Pairing Substitutions in a Nanobody Against Meloidogyne L-dopachrome Isomerase

Target, L-dopachrome isomerase from Meloidogyne: MPILQVFTNIASKSIPSEFSKAAKIIANLTGKKEASVMVLVNAGNVGCFGGSTDPFIYAELQSIGGFTDPNKVTGEMTKLFTEHFGVPGSRVYMKLTGPDANQIACDGKLKG

Starting nanobody, numbered sequentially from its first residue: EVQLVESGGGLVQAGGSLRLSCVASGITIKDLIMAWYRQPPGNERDWVATIYKEELRYADSVKGRFTVSRDNAKNTLYLQMNSLEPEDTATYYCWDANNDIWGQGTLVTVSS

Co-folded model of the target and the binder:
């Protein structure tokens, strides 16, 4: 199950209803089903980056087993964030993680 | 009171050029994340371009044809649109990402 968490100081009213496109892109990048993708956007946060309160995005993307091409993943995700939030790529930071299946559960059952 | 006022829209034939202006009052835009968006008739707003300091970003659909720039002395954001296509027909908006302020928009119609 891929999980994208987005944290930003951009206002929540600016979150596009069509952010479902992120789930399709993540499914393609991870080789997982779109129905297995979770996207959480936490907007309107108070924070700074590089000594500035200018808009920024911190995103975490996790997928069981990790990523075959992490550079492609970060490139495509940064492009998506620029398209949806209008932010420059220099203000987008991402963390990629590959948990073991025995660290992820759904319906009280481990995926591993 | 922060206001953004777009101008320069109009009717233009395919292959033509237009320059849009966005005059800001109540803020100084030189260090802000500023962006252009457009809303084609009957569609959602789409990101067009972002300028942040010396960083310029463009949507794939306009890359090589549009140029975003800023005149700090006039506190004005510009969008130079070249090689216009009928698909560029939209209401164009400027956006102050730092304050989440939108202009009223200026209509661009590209005829075949």
């Amino acid at each position: 199950m891929p999980i994208l968490q987005v944290f930003t100081n951009i206002a929540s009213k600016s979150i596009p209803s069509e952010f479902s496109k992120a789930a399709k892109i993540i499914a393609n990048l991870t080789g997982k089903k779109e129905a297995s993708v979770m996207v959480l956007v936490n907007a309107g946060n108070v924070g700074c980056f590089g000594g500035s309160t200018d808009p920024f995005i911190y995103a975490e993307l996790q997928s069981i087993g990790g990523f075959t091409d992490p550079n492609k993943v970060t490139g495509e995700m940064t492009k998506l964030f620029t398209e949806h939030f209008g932010v420059p790529g220099s203000r987008v930071y991402m963390k990629l993680t590959g948990p073991d299946a025995n660290q992820i559960a759904c319906d009280g059952k481990l995926k591993g | 009171e922060v206001q953004l006022v777009e101008s320069g829209g109009g009717l233009v034939q395919a292959g033509g050029s237009l320059r849009l202006s966005c005059v800001a009052s109540g803020i100084t835009i030189k260090d802000l994340i500023m962006a252009w968006y457009r809303q084609p008739p009957g569609n959602e707003r789409d990101w067009v371009a972002t300028i942040y300091k010396e960083e310029l970003r463009y949507a794939d659909s306009v890359k090589g044809r549009f140029t975003v720039s800023r005149d700090n002395a006039k506190n004005t954001l510009y969008l130079q649109m070249n090689s216009l296509e009928p698909e560029d027909t939209a209401t164009y908006y400027c956006w102050d990402a730092n304050n989440d302020i939108w202009g009223q928009g200026t209509l661009v119609t590209v005829s075949s």

Every structure and every binding effect described here comes from computation; none was measured at the bench.

1. The first mutant carried E55T in CDR2 and D100S in CDR3. It was inferior by the score, by a large margin, so the starting design remained the incumbent. Glu55 had rested against the target's Pro88 and Ser90, and its side chain hydrogen-bonded to the backbone of Gly89 and Ser90 and to the Ser90 side chain. Asp100 had formed a salt bridge with the target's Lys13 and a hydrogen bond to Ser14. The mutant's own contacts could not be modelled reliably. Both substitutions remove a negative charge, which probably hurt most beside Lys13, though the pair cannot be separated.

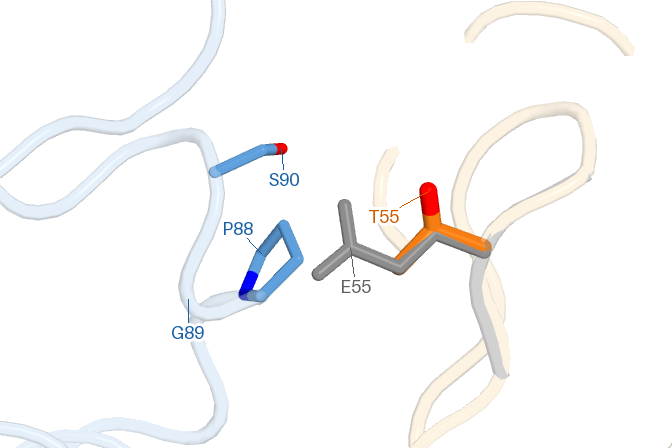
E55T in CDR2, modelled onto the earlier design's pose, with the target's Pro88, Gly89 and Ser90 (old side chain gray, new one orange, target residues blue). In every panel, a dashed line is a polar contact in that particular model; a bond that most other predictions lack is treated as absent in the text.

2. Next, T50W and Y52W put two tryptophans into CDR2 of the starting design. The predicted effect was strongly negative, and neither was kept. Thr50 had sat against the target's Gly86, with a side-chain hydrogen bond to that residue's backbone. Tyr52 had hydrogen-bonded to Asp54 while lying against Asp54, Pro88 and Arg91. Where the tryptophans would settle is uncertain. A likely problem is size at position 50, where a small side chain was replaced by a very large one.

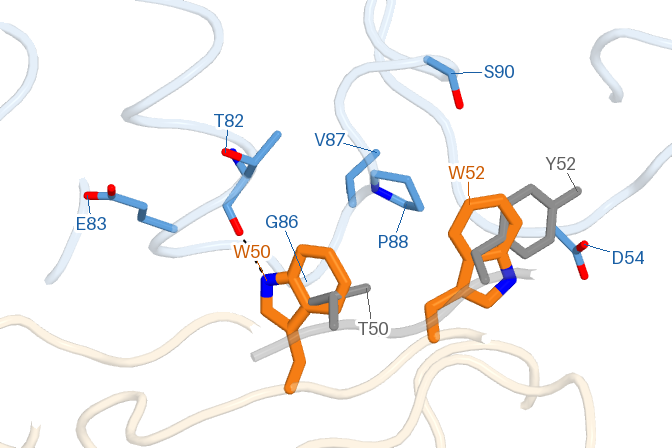
Y52W and T50W in CDR2, with the target's Asp54, Thr82, Glu83, Gly86, Val87, Pro88 and Ser90.

3. Y52I was then paired with A97L, a CDR3 substitution. This mutant was predicted to be badly damaging, and the starting design stayed the incumbent. Tyr52 again stood to lose its hydrogen bond to the target's Asp54 and its packing on Asp54, Pro88 and Arg91. Ala97 had made only marginal contact with Pro55. No trustworthy interface was predicted for the new side chains. Isoleucine has no hydroxyl with which to replace tyrosine's hydrogen bond, which may explain part of the loss; what Leu97 contributed is unknown.

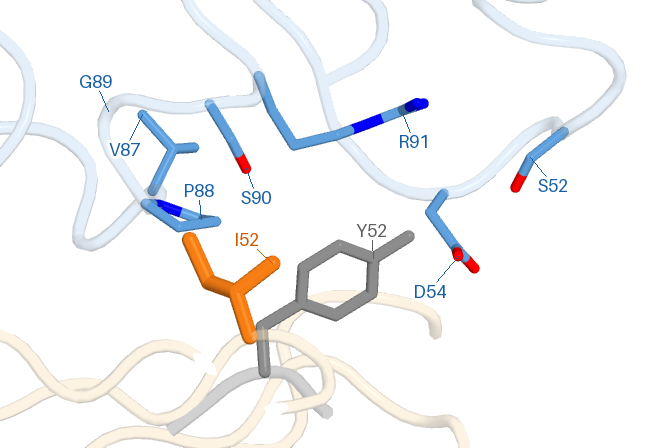
Y52I in CDR2, modelled onto the earlier design's pose, with the target's Ser52, Asp54, Val87, Pro88, Gly89, Ser90 and Arg91.

4. D31N in CDR1 was combined with A97V in CDR3. The mutant was far superior by the score and became the incumbent, so both substitutions were carried forward. Residue 31 made only slight contact with the target's Asp54 before and after. Position 97 changed more: Val97 now packed against Pro55 and Gly86. Elsewhere, the binder's Tyr37 gained a hydrogen bond to the backbone of Glu83, Trp95 settled on Phe85, and Asp60 no longer sat close to the like-charged Glu83. Valine's larger nonpolar surface plausibly helped, but the gain belongs to the pair.

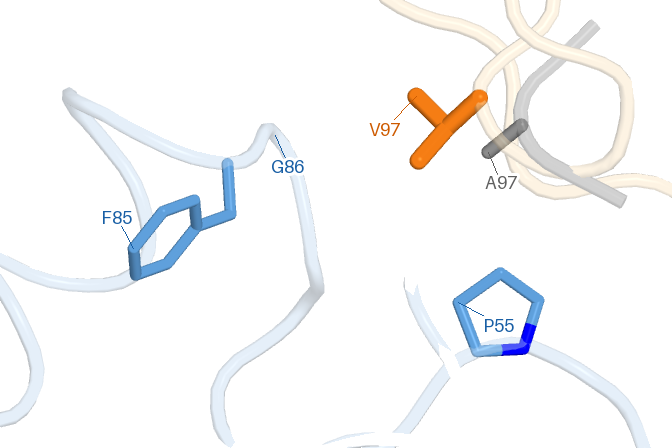
A97V in CDR3, with the target's Pro55, Phe85 and Gly86.

5. On this new background came I33F in CDR1 and Y52L in CDR2. The predicted effect was negative and large, so the incumbent was unchanged. Ile33 had been nestled among the target's Pro55, Val87 and Pro88, while Tyr52 kept its hydrogen bond to Asp54 and its contacts with Asp54, Pro88 and Arg91. The model did not place the replacements with confidence. Leucine, like isoleucine and tryptophan before it, lacks tyrosine's hydroxyl, a plausible reason for some of the drop. Phe33 may also have contributed.

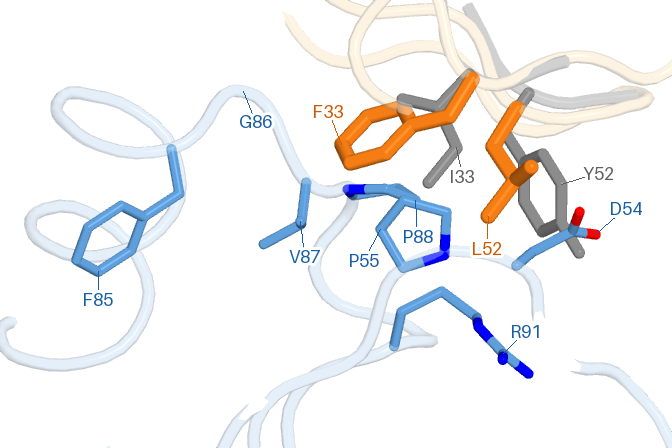
I33F and Y52L, modelled onto the earlier design's pose, with the target's Asp54, Pro55, Phe85, Gly86, Val87, Pro88 and Arg91.

6. I33K and T50S were tried together. By the score this mutant was much inferior, and it was set aside. Ile33 had packed on the target's Pro55, Val87 and Pro88; Thr50 had rested on Pro88 and hydrogen-bonded through its side chain to the backbone of Gly86. The new contacts are unresolved. Lysine would bring a positive charge to a largely nonpolar spot, which is the likelier source of trouble. Serine keeps a hydroxyl, so its share of the penalty is harder to judge.

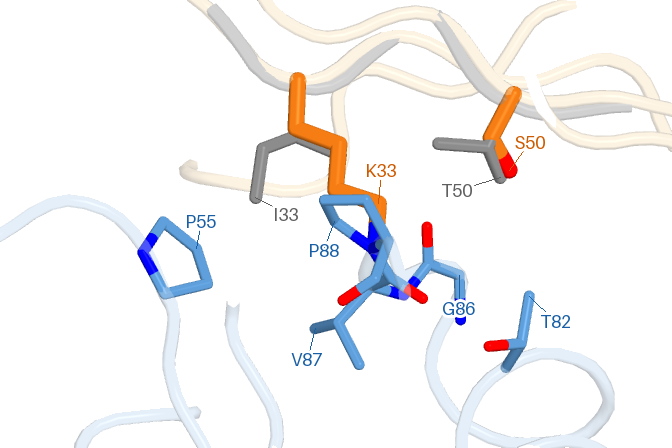
I33K and T50S, modelled onto the earlier design's pose, with the target's Pro55, Thr82, Gly86, Val87 and Pro88.

7. E55L and R57W changed two CDR2 positions at once. The mutant was predicted to be severely damaging, and the incumbent held. Glu55 had touched the target's Pro88 and Ser90 and hydrogen-bonded to the backbone of Gly89 and Ser90 and to the side chain of Ser90. Arg57 had packed on Pro88. The prediction gave no dependable view of either new residue. Leucine cannot make the hydrogen bonds that glutamate made, which probably mattered, but the effect of Trp57 cannot be told apart from it.

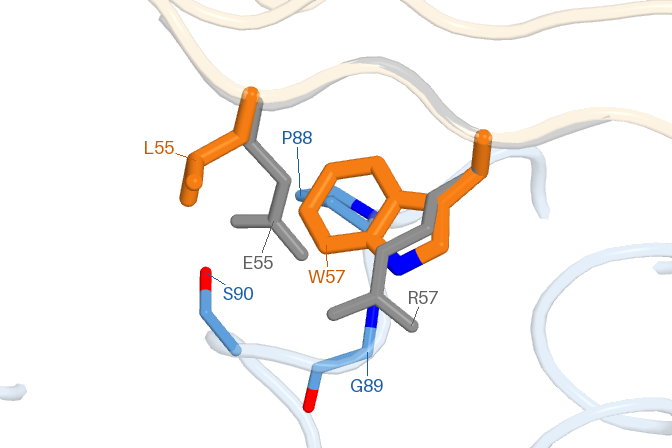
R57W and E55L in CDR2, modelled onto the earlier design's pose, with the target's Pro88, Gly89 and Ser90.

8. N31D, which restored the original CDR1 residue, was paired with E55V in CDR2. This mutant also fell far below the incumbent in the predicted ranking and was not adopted. Asn31 had made only slight contact with the target's Asp54, whereas Glu55 still held its hydrogen bonds to Gly89 and Ser90 and its packing on Pro88 and Ser90. The altered contacts could not be read with confidence. Valine, too, is nonpolar and cannot replace those hydrogen bonds, so position 55 is the more probable culprit.

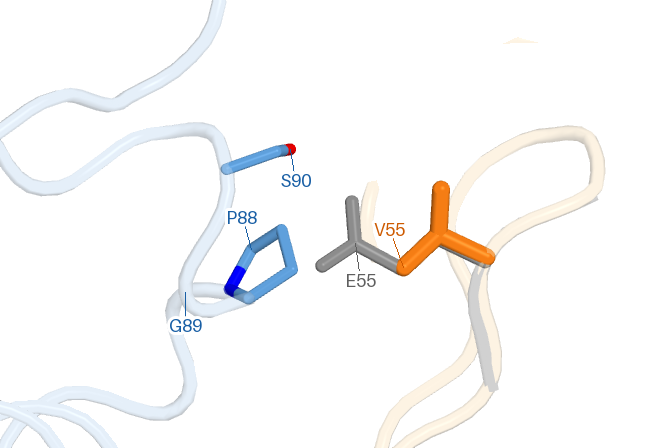
E55V in CDR2, modelled onto the earlier design's pose, with the target's Pro88, Gly89 and Ser90.

9. T50P in CDR2 was joined by D100S in CDR3. The predicted effect was strongly negative, leaving the incumbent in place. Thr50 had packed on the target's Pro88 and hydrogen-bonded to the backbone of Gly86 through its side chain. Asp100, in the incumbent, lay against Lys13. No firm placement emerged for the new pair. Proline's side chain has no group able to make threonine's hydrogen bond, and that may account for part of the loss; giving up the negative charge near Lys13 may account for more.

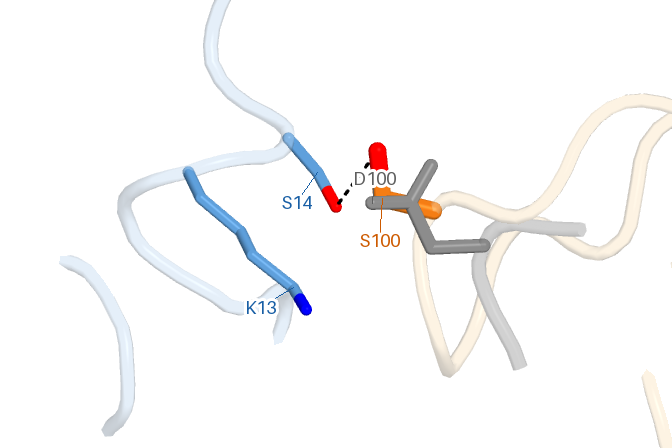
D100S in CDR3, with the target's Lys13 and Ser14.

10. E54T and R57E were introduced together in CDR2. This mutant was superior by the score, a plain gain, and it became the incumbent with both substitutions kept. Position 54 had no steady contact with the target before or after. At position 57, arginine had packed on Pro88; glutamate kept that contact and added a side-chain hydrogen bond to the backbone of Gly89. In exchange, the binder's Glu55 lost its own hydrogen bond to Gly89's backbone. The new polar contact may have helped, though the contacts alone show little net change.

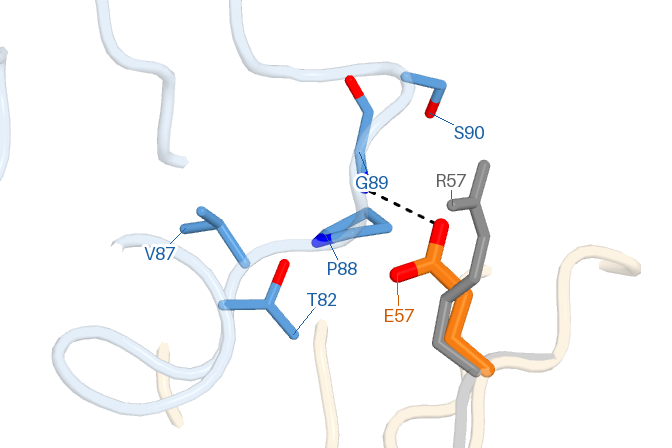
R57E in CDR2, with the target's Thr82, Val87, Pro88, Gly89 and Ser90.

11. I33F returned, now alongside K53R in CDR2. It was predicted to be highly damaging, so neither substitution was carried forward. Ile33 had packed on the target's Pro55, Val87 and Pro88, while Lys53 had no steady contact with the target. The mutant's interface was too uncertain to interpret. Because K53R keeps the positive charge at a position away from the main contacts, suspicion falls on Phe33, whose bulkier ring may not suit the space isoleucine filled. The pairing stops short of proving it.

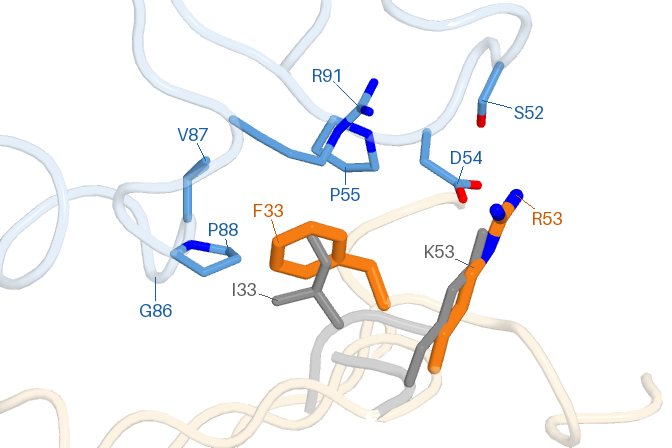
I33F and K53R, with the target's Ser52, Asp54, Pro55, Gly86, Val87, Pro88 and Arg91.

12. I33P in CDR1 was combined with N98D in CDR3. The mutant was far inferior by the score, and the incumbent stood. Ile33 had its usual nonpolar neighbors on the target, Pro55, Val87 and Pro88. Asn98 had packed on Pro55 and hydrogen-bonded to Asp54. How the new residues would sit is unclear. Aspartate at 98 would place a negative charge near the target's own Asp54, and that repulsion is a reasonable suspect, but Pro33 could be equally to blame.

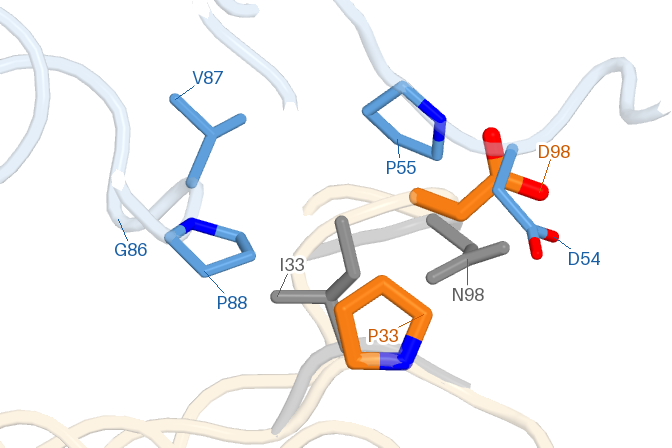
N98D and I33P, modelled onto the earlier design's pose, with the target's Asp54, Pro55, Gly86, Val87 and Pro88.

13. Two CDR1 substitutions came next, N31D and I33Y. Their predicted effect was negative, again by a wide margin, and the incumbent was retained. Asn31 had only brushed the target's Asp54; Ile33 had packed on Pro55, Val87 and Pro88. The model offered no reliable contacts for either replacement. Tyrosine is larger than isoleucine and adds a polar hydroxyl, a poor exchange at a mainly nonpolar contact. Any cost of returning Asp31 is hidden within the combined result.

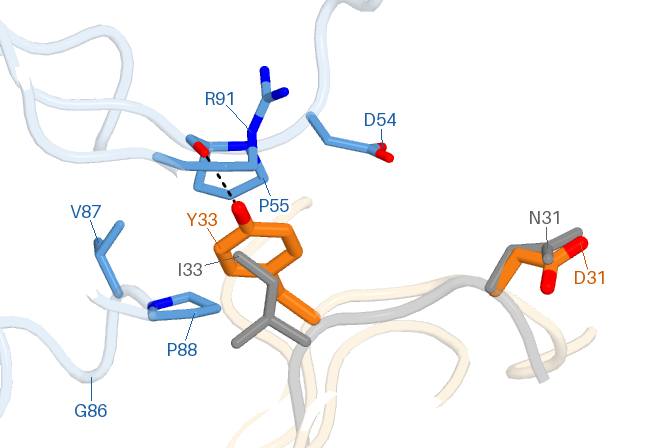
I33Y and N31D in CDR1, with the target's Asp54, Pro55, Gly86, Val87, Pro88 and Arg91.

14. V97G and N98D altered neighboring CDR3 residues. This mutant was predicted to be heavily damaging and was dropped. Val97 had packed on the target's Pro55 and Gly86, and Asn98 had hydrogen-bonded to Asp54 while touching Pro55. Their replacements had no well-defined predicted contacts. Glycine has no side chain to cover the surface that valine covered, which likely cost something, while Asp98 again risked repulsion from Asp54. The two effects cannot be divided.

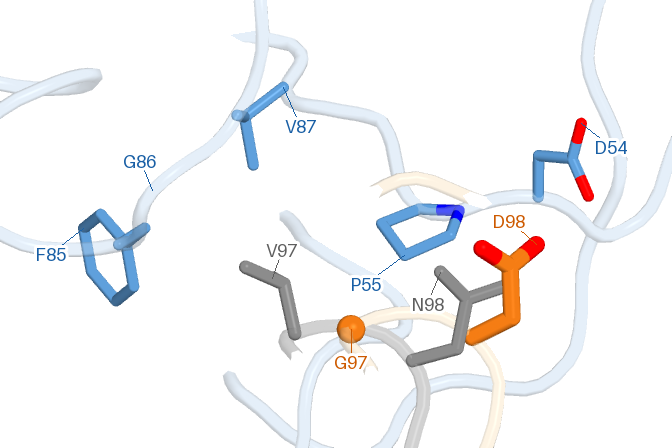
N98D and V97G in CDR3, with the target's Asp54, Pro55, Phe85, Gly86 and Val87.

15. Y52I reappeared, this time with N98Y. The result was much inferior by the score, and the incumbent did not change. Both original residues had hydrogen-bonded to the target's Asp54; Tyr52 had also packed on Asp54, Pro88 and Arg91, and Asn98 on Pro55. The new arrangement could not be settled. Isoleucine cannot hydrogen-bond to Asp54 through its side chain, a probable contributor. Tyr98 has a hydroxyl but is much larger than asparagine, and its separate effect is unknown.

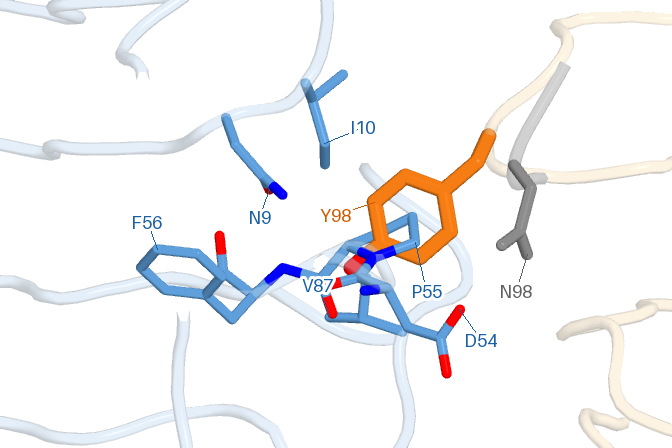
N98Y in CDR3, modelled onto the earlier design's pose, with the target's Asn9, Ile10, Asp54, Pro55, Phe56 and Val87.

16. T50H was paired with D100T. The mutant was predicted to be strongly damaging, but here the new contacts could be seen. His50 still packed on the target's Pro88 but lost threonine's hydrogen bond to the backbone of Gly86. Thr100 packed on Ser14, where Asp100 had hydrogen-bonded. Elsewhere, the binder's Ile33 lost contact with Val87, and Glu57 lost contact with Pro88. The missing hydrogen bonds offer a plausible explanation, shared between the two positions.

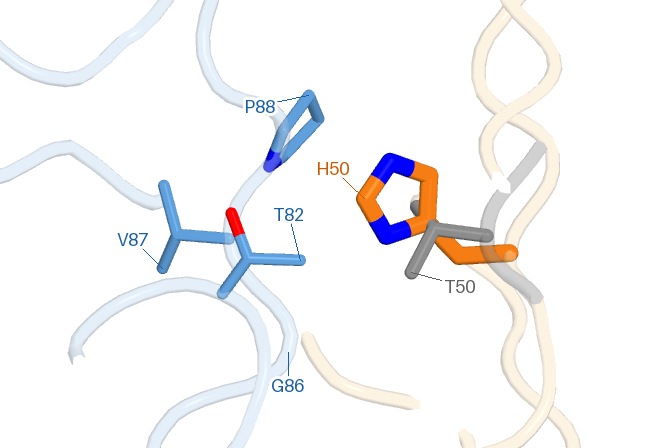
T50H in CDR2, with the target's Thr82, Gly86, Val87 and Pro88.

17. T50Y in CDR2 was tested with W95A in CDR3. The predicted effect was sharply negative, and the incumbent was kept. Thr50 had packed on the target's Pro88 and hydrogen-bonded to Gly86's backbone; Trp95 had lain against Phe85. The predicted pose was too doubtful to show what replaced them. Alanine removes the aromatic surface that met Phe85, which probably weakened that contact, while Tyr50 is far bulkier than threonine. Either could have driven the result.

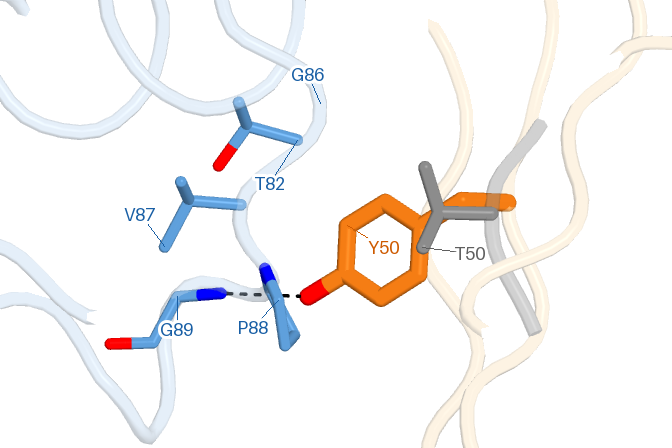
T50Y in CDR2, with the target's Thr82, Gly86, Val87, Pro88 and Gly89.

The overall best design is therefore the mutant from the tenth trial, with D31N, E54T, R57E and A97V relative to the start: EVQLVESGGGLVQAGGSLRLSCVASGITIKNLIMAWYRQPPGNERDWVATIYKTELEYADSVKGRFTVSRDNAKNTLYLQMNSLEPEDTATYYCWDVNNDIWGQGTLVTVSS

It was predicted to be far superior to the starting nanobody, and its modelled interface carries moderate confidence.

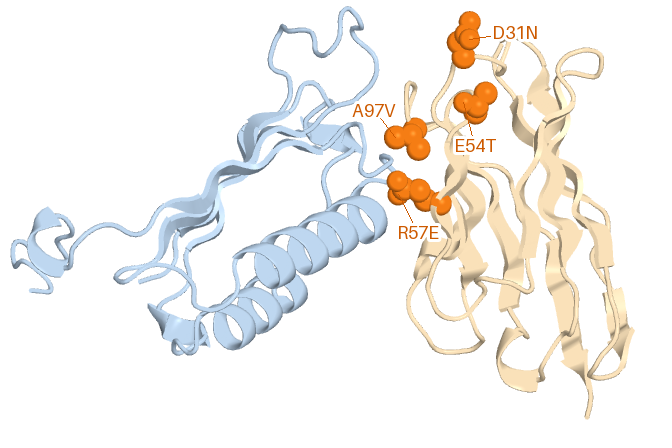
The whole final complex, with the target in pale blue, the binder in pale orange and the side chains that differ from the start as orange spheres.

What this target wants, as far as the predictions show, is a compact nonpolar center ringed by specific polar contacts. For the center, they favor isoleucine at 33 against the target's Pro55, Val87 and Pro88: phenylalanine, tyrosine, lysine and proline all accompanied large losses. Valine at 97 suits Pro55 and Gly86, while leucine and glycine appeared only in poorer pairs. Trp95 is worth keeping against Phe85, on thinner evidence.

Around that center, they favor Tyr52 and Asn98 facing Asp54, Thr50 beside Gly86, and Glu55 at Gly89 and Ser90. Nonpolar replacements at 52 or 55 are best avoided, as are bulky ones at 50 and an added negative charge at 98. An acidic residue at 100 suits the neighborhood of Lys13 and Ser14, and glutamate at 57 can reach Gly89's backbone while touching Pro88. Asp60, paired with Lys79, and the framework residues Tyr37 and Trp47, near Thr82, Glu83 and Gly86, were never varied, so their importance is inferred from contacts alone. Every trial changed two residues, so each of these preferences remains a lead to test singly.